The target was the gamma subunit of an alphaproteobacterial sarcosine oxidase: MSDPVSALGGGSFDGFASIREVGPLGMITLRAKPEVKGLAAAVKAAVGTGLPAVRRIEVQGTKAAAWMSPDEYLLILPLAEVGKALALLDKGLKGNHYLAVDVSDARAVFRIEGAKADQVLAKLCPVDLAAMAPGEVRRTRAAQVAVAFWREGAGYSLVSFRSVAGYVMGLLTHSAQPGSELDAG

The starting design was a 64-residue minibinder: MTYFEKVFAIMSEDDKKKVKKKIKKLKEKGNNNILYSLEVFEDDEEIEPKEYAKYIKNFLKLFR

In silico complex, binder last:
């Protein structure tokens, strides 16, 4: 049995901000209307959080539930726990119209850290970063590819599809090149 | 007025000149595909025009 591997095997780059690929992580796409009975309880059972409001992420330890779009959530948890989480979701939602899919091997997650981490994203994403509150999620694009990101501590976590992970890492590292700071005149 | 027209109207004349010059240079180098990243998409129209104008300038700083 081979060990699970994140999209890039954990690459990193230290520029004016630190860029690293995180993982392997467990990830589940959960599609359900917010009115589905037992949805919040099923999410709580699976990842220990409440059901996030629109454009919010709820975090509990190493687990999280993020709003992605209407009727769509991304659950994040340790990879080894995905099977149990899927079983708990099924138990809580059986009989309802919903979809829960293990996407651990279909996503890549990046961490952007440092005092100037916002400048990395400001070059890549058409998002008003100054207006972002803690716990907000932005579903947007980095250059031309779909991403979602949120504040986490003093930095950001960003998720993309696995198939574009190399492209995204290249964008992030290029944006973080020393001397390319937005305030460097 | 379209969203893109609103975005451009906010830029100073100097910024417009810099943006146009950089776009021309990128086209001459054959980088047309990457310039697609500056096109306004439906979801991007939720961003205030002045913030999108900043994004255009910041994005173009990726290229020298």
């Amino acid at each position: 049995m081979s060990d699970p591997v994140s999209a890039l095997g954990g690459g990193s780059f230290d520029g004016f901000a630190s860029i690293r690929e995180v993982g392997p992580l467990g990830m589940i796409t959960l599609r359900a209307k917010p009115e589905v009975k037992g949805l919040a309880a099923a999410v709580k059972a699976a990842v220990g959080t409440g059901l996030p409001a629109v454009r919010r992420i709820e975090v509990q330890g190493t687990k999280a539930a993020a709003w992605m779009s209407p009727d769509e959530y991304l659950l994040i948890l340790p990879l080894a726990e995905v099977g149990k989480a899927l079983a708990l979701l099924d138990k809580g939602l059986k009989g309802n119209h919903y979809l829960a899919v293990d996407v651990s091997d279909a996503r890549a997650v990046f961490r952007i850290e440092g005092a100037k981490a916002d400048q990395v994203l400001a070059k890549l994403c058409p998002v008003d970063l100054a207006a972002m509150a803690p716990g907000e999620v932005r579903r947007t694009r980095a250059a031309q590819v779909a991403v979602a990101f949120w504040r986490e501590g003093a930095g950001y976590s960003l998720v993309s599809f696995r198939s574009v992970a190399g492209y995204v890492m290249g964008l992030l590292t290029h944006s973080a090149q020393p001397g390319s700071e937005l305030d460097a005149g | 007025m379209t969203y893109f027209e609103k975005v451009f109207a906010i830029m100073s004349e100097d910024d417009k000149k810099k943006v146009k010059k950089k776009i021309k240079k990128l086209k001459e180098k054959g980088n047309n595909n990457i310039l697609y990243s500056l096109e306004v998409f439906e979801d991007d129209e939720e961003i205030e025009p002045k913030e999108y104008a900043k994004y255009i300038k910041n994005f173009l700083k990726l290229f020298r």

The site centred on the target's K123 to D128 stretch, along with R141 on a strand, loop residues A143, Q144 and L182, and helical H174 and S175. The binder covered it with its fifth helix and parts of helices 3 and 4 and their loops. Every structure and binding outcome here was computed, not measured. Each mutant was built on the best design so far, which I'll call the template.

The first mutant was N33D/F41N/Y55F. Binder N33, in helix 3, had a backbone hydrogen bond to target Q144, and loop residue F41 lay against target R141. Y55, in helix 5, covered target L124, C125 and P126 and hydrogen bonded to R141. After these changes, the predicted affinity was higher, and this became the template. D33 kept the backbone bond, N41 only grazed R141, F55 kept the packing without the hydrogen bond, and binder I47 reached target V127. Phenylalanine plausibly suited that largely nonpolar patch, though no single change could be credited.

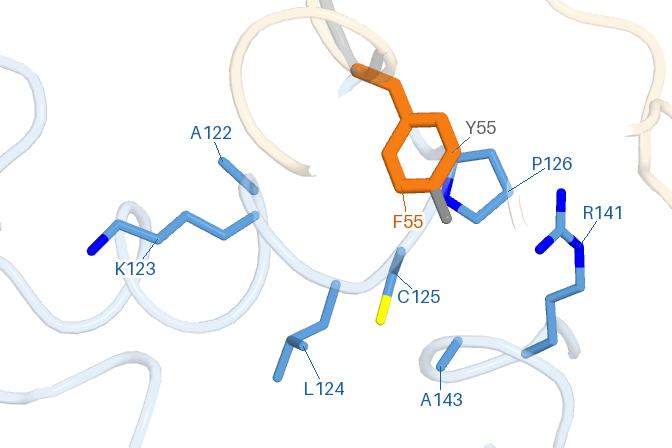
Y55F is shown near target L124, C125, P126 and R141, with the old side chain gray, the new one orange and target residues blue. These views use one predicted model apiece and draw its polar contacts as dashes; the text counts only contacts that most of the models share.

Y52Q/K61S altered helix 5, where Y52 rested on target P126 and hydrogen bonded to R141, while K61 brushed target L182. Once these changes were made, the modelled interaction was severely undermined. No reliable binding geometry emerged, and my guess is that glutamine could not replace the ring against the proline.

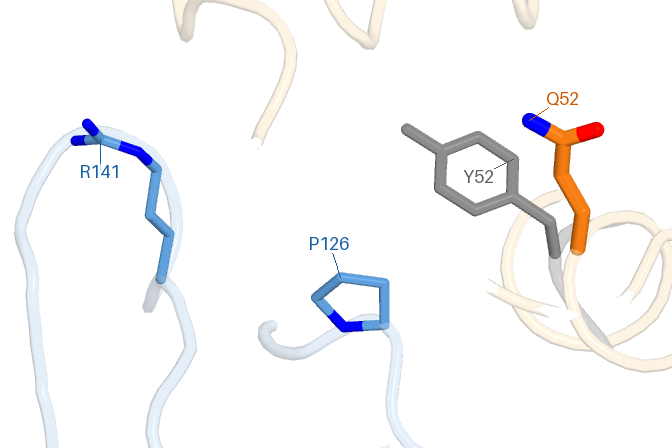
Y52Q is shown beside target P126 and R141.

Y36E/E39F replaced two marginal contacts, from helix 3 to target Q144 and from the following loop to target R141. The binder was predicted to bind about as before, so the template stayed. Neither new residue held a lasting contact, suggesting that the old ones had contributed little.

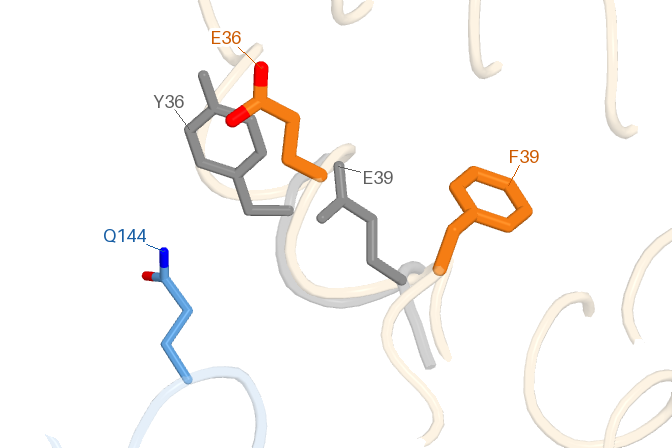
Y36E/E39F is shown with target Q144.

E51N/F55Y removed a helix 5 acid lying against the like-charged target D128 and restored the hydroxyl on the ring over target L124 to P126. Afterwards, the computed affinity was far lower, and the binder could not be placed with confidence. Relieving the repulsion might have been expected to help. Since the starting design had accommodated Y55, I suspect E51N or the combination.

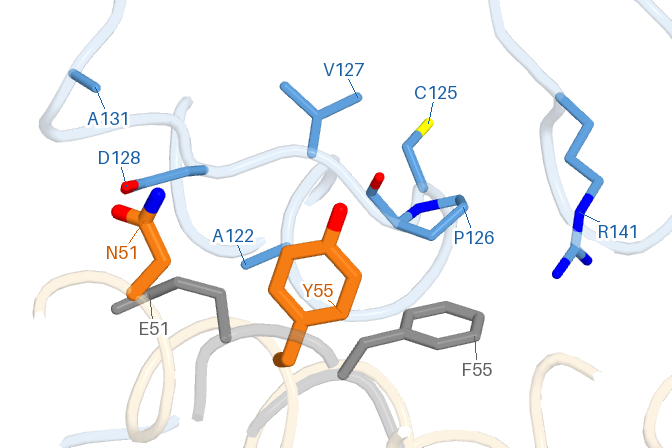
E51N/F55Y is overlaid on the template's pose near target P126, D128 and R141.

D33M/F55A changed the residue bonded to target Q144 and the ring covering target L124 to P126. With both made, the predicted interaction was greatly weakened. There was no trustworthy complex to inspect, but alanine probably left that central patch uncovered.

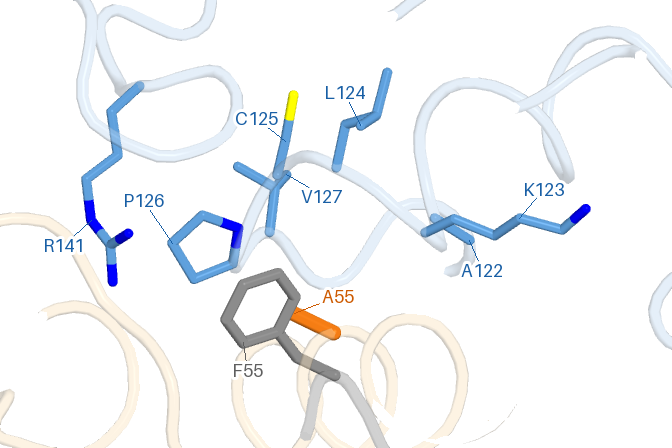
F55A is overlaid on the template's pose near target L124, C125 and P126.

Y52W/F59E replaced the tyrosine bridging target P126 and R141 and the helix 5 phenylalanine on target A143. This mutant was expected to bind much more loosely, and its placement was uncertain. A charge against nonpolar A143, an oversized ring at 52, or both could have been responsible.

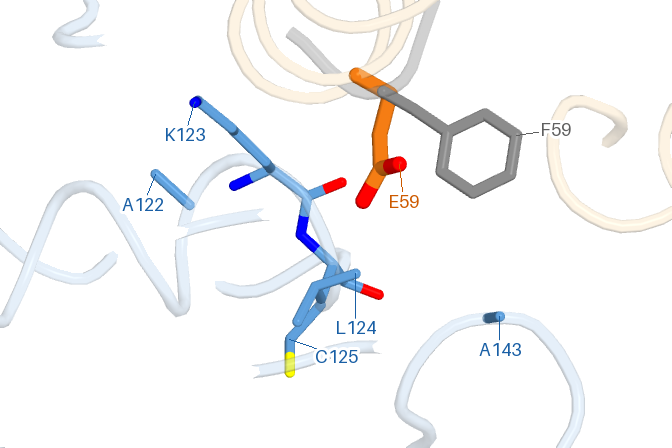
F59E is overlaid on the template's pose near target L124 and A143.

D44E/E45Y lay in helix 4, where D44 touched target P126 and formed a salt bridge with R141, and E45 had no stable partner. The predicted affinity was about the same, and the changes were not kept. E44 lost its hold, while Y45 lay against target P126, T140 and R141 and hydrogen bonded to the arginine. One set of contacts apparently paid for the other.

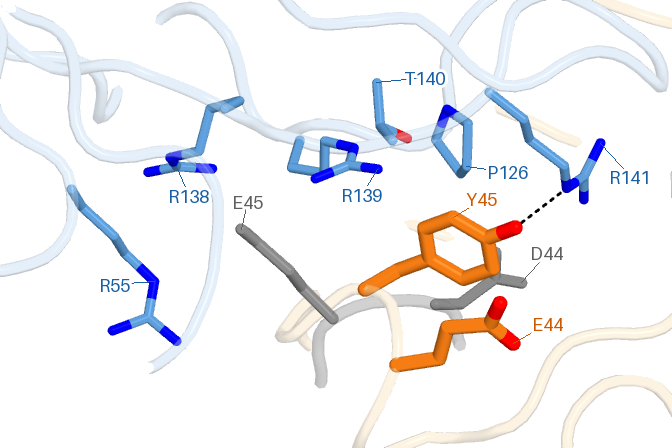
D44E/E45Y is shown with target P126, T140 and R141.

Y36S/Y52E removed two tyrosines, one skimming target Q144 and the other engaging target P126 and R141. Once they were replaced, the modelled interaction was badly undermined, with no dependable pose. Glutamate could in principle pair with arginine, but it presumably could not supply the ring's packing.

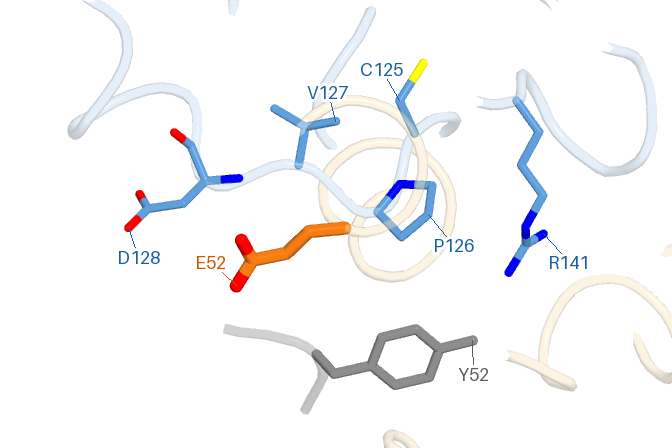
Y52E is overlaid on the template's pose near target P126, D128 and R141.

E39Q/Y52H/F55L changed a loop residue at the fringe of target R141 and both rings on target P126. The binder was predicted to bind far more loosely and found no convincing placement. Histidine and leucine were fairly conservative substitutes, which suggested that ring size and shape mattered at one or both positions.

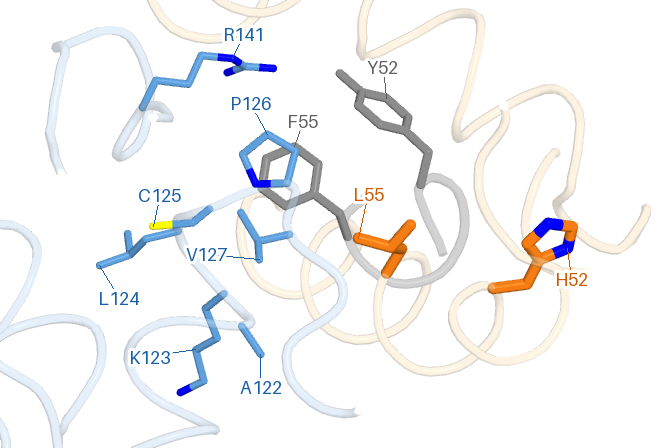
Y52H and F55L are overlaid on the template's pose near target C125, P126 and R141.

Next came S37N/L62D. S37, in helix 3, had a backbone hydrogen bond to target R141 and sat against A143. L62, in helix 5, nestled among target K123, H174 and S175, with a backbone bond to H174. After the changes, the computed affinity was much lower, and no pose was credible. Aspartate would have sacrificed leucine's nonpolar packing, and asparagine may have crowded A143.

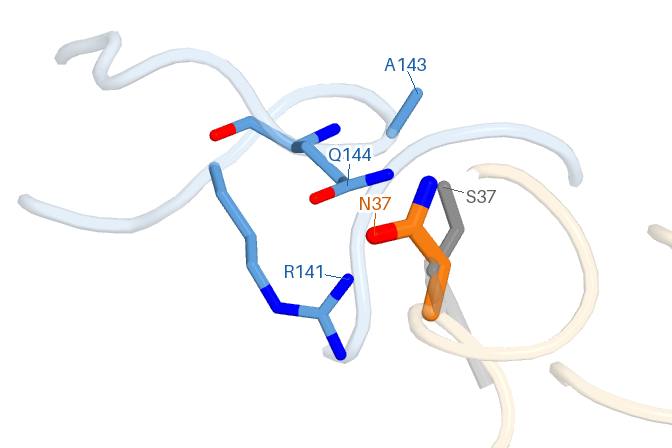
S37N is overlaid on the template's pose near target R141, A143 and Q144.

Y36S/R64D shrank the tyrosine grazing target Q144 and reversed the charge of the binder's last residue, which had no persistent contact. The predicted interaction was strengthened, and this became the template. S36 hydrogen bonded to Q144, while D64 stayed unengaged. The small polar residue probably fitted better, although a longer-range charge effect could also have helped. This also pointed to Y52E as the likely trouble in Y36S/Y52E.

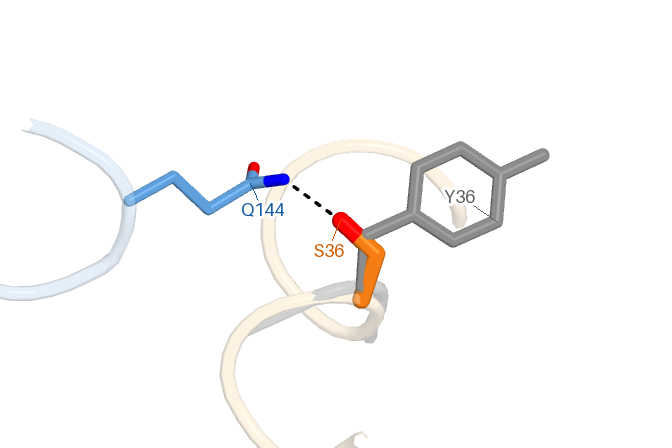
Y36S is shown beside target Q144.

F4Q/K16R changed residues in helices 1 and 2, neither in regular contact with the target. The binder was expected to bind tighter, and both changes joined the template. The new residues also stayed off the interface, but a salt bridge to target loop residue R55 passed from binder E45 to E46. The contacts did not clearly explain the gain.

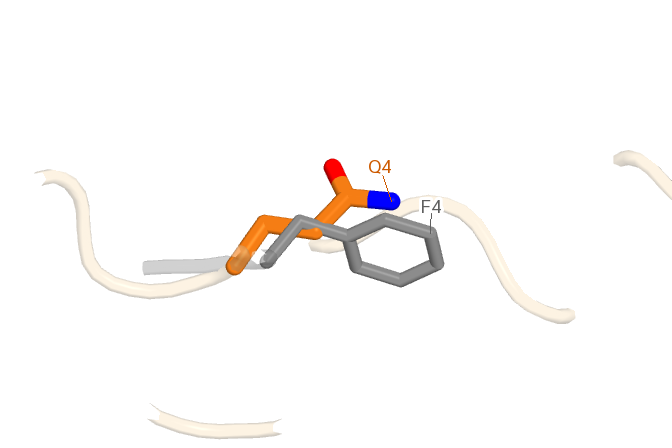
F4Q is shown, with no target residue close enough to draw.

V40L/F59Y enlarged a loop residue with no settled target contact and added a hydroxyl to the ring on target A143. Afterwards, the predicted affinity was lower. Y59 still met A143 and L40 gained no partner, so the contacts gave no clear reason. A poorly accommodated hydroxyl or a disturbed loop was possible.

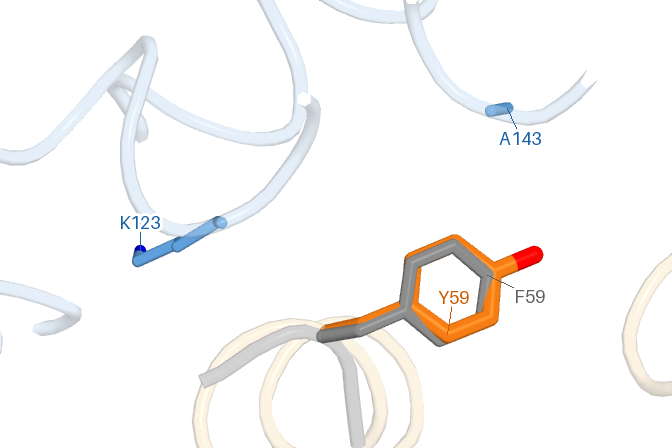
F59Y is shown with target K123 and A143.

S36Y/S37T replaced the helix 3 serines, which had backbone bonds to target Q144 and R141 respectively. With these changes, the modelled interaction was weakened. T37 kept the R141 bond and the packing on A143, but Y36 hardly reached Q144, which bonded to binder D33 instead. Extra bulk seemed unwelcome here.

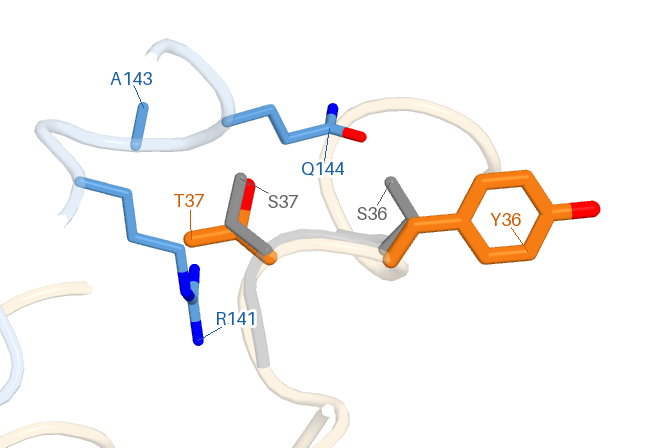
S36Y/S37T is shown with target R141, A143 and Q144.

S36Y/V40L combined the same replacement of the Q144 partner with the change at the unengaged loop valine. The binder was predicted to bind more loosely. Y36 again only skimmed target Q144 as D33 took up the bond, and L40 stayed clear. Binder E46 also lost target R55, and I47 lost target V127, hinting at a shift in the segment after helix 3.

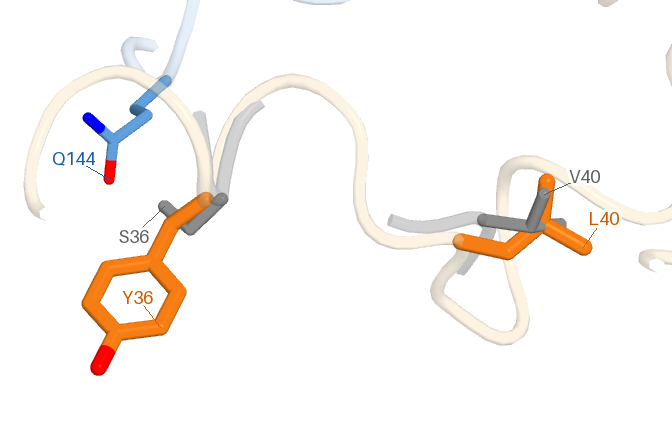
S36Y/V40L is shown with target Q144.

S37T/V40L/I47V changed the serine against target R141 and A143, the same valine, and the loop isoleucine on target P126 and V127. The computed affinity was far lower. T37 retained its contacts and L40 still had none, but V47 reached only P126, and binder F59 came off target A143. Several small packing defects may have added up.

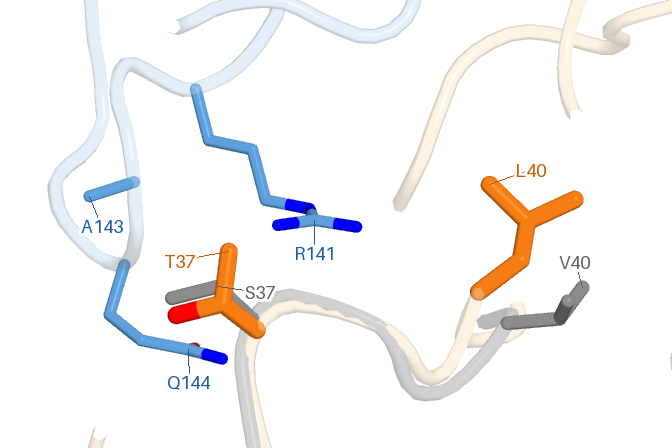
S37T and V40L are shown with target R141, A143 and Q144.

V40L/I47V made just the two loop changes, again shortening the residue on target P126 and V127. The predicted interaction was undermined, though less severely. V47 scarcely touched P126 and L40 remained unengaged, although binder L62 gained target L124. Valine was probably too short, and comparison with the triple mutant implicated S37T in the extra loss there.

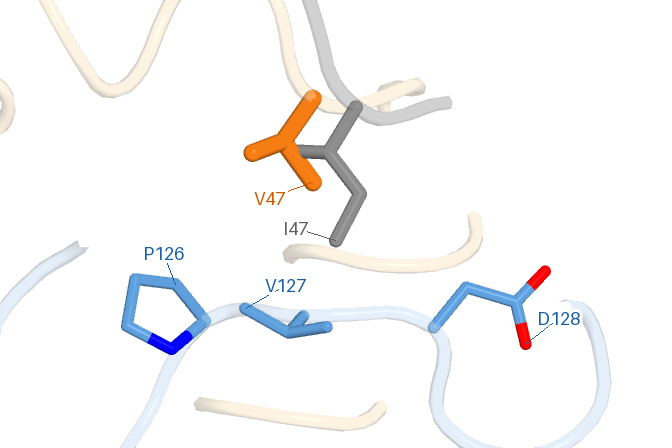
I47V is shown with target P126, V127 and D128.

The best design overall carried F4Q/K16R/N33D/Y36S/F41N/Y55F/R64D and was predicted to bind far better than the start, with a confidently modelled interface. Its sequence was: MTYQEKVFAIMSEDDRKKVKKKIKKLKEKGNNDILSSLEVNEDDEEIEPKEYAKFIKNFLKLFD

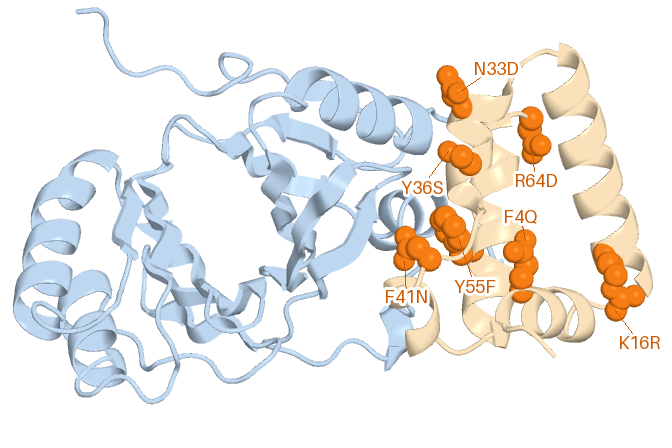
The whole final complex is shown with the target pale blue, the binder pale orange and side chains that differ from the start as orange spheres.

For this target, the predictions favored nonpolar cover over its L124 to V127 stretch, supplied by isoleucine at binder position 47, phenylalanine at 55, and a tyrosine at 52 that also hydrogen bonded to target R141. Further along helix 5, they favored keeping F59 on target A143 and L62 against target K123, H174 and S175, with N58 and K61 beside target L182. The polar side was best served by small serines at 36 and 37, bonded to target Q144 and R141, and by acids at 44 and 46, paired with target R141 and R55. A tyrosine at 45 appeared able to stand in for the D44 contact.

The predictions disfavored mutants that replaced Y52, removed the ring at 55, put acids at 59 or 62, enlarged S37 or shortened I47. Mutants carrying V40L, F59Y or E51N also fared worse, the last despite E51's like-charged neighbour, target D128. Because all of these changes came in combinations, the preference at any one position remained an inference.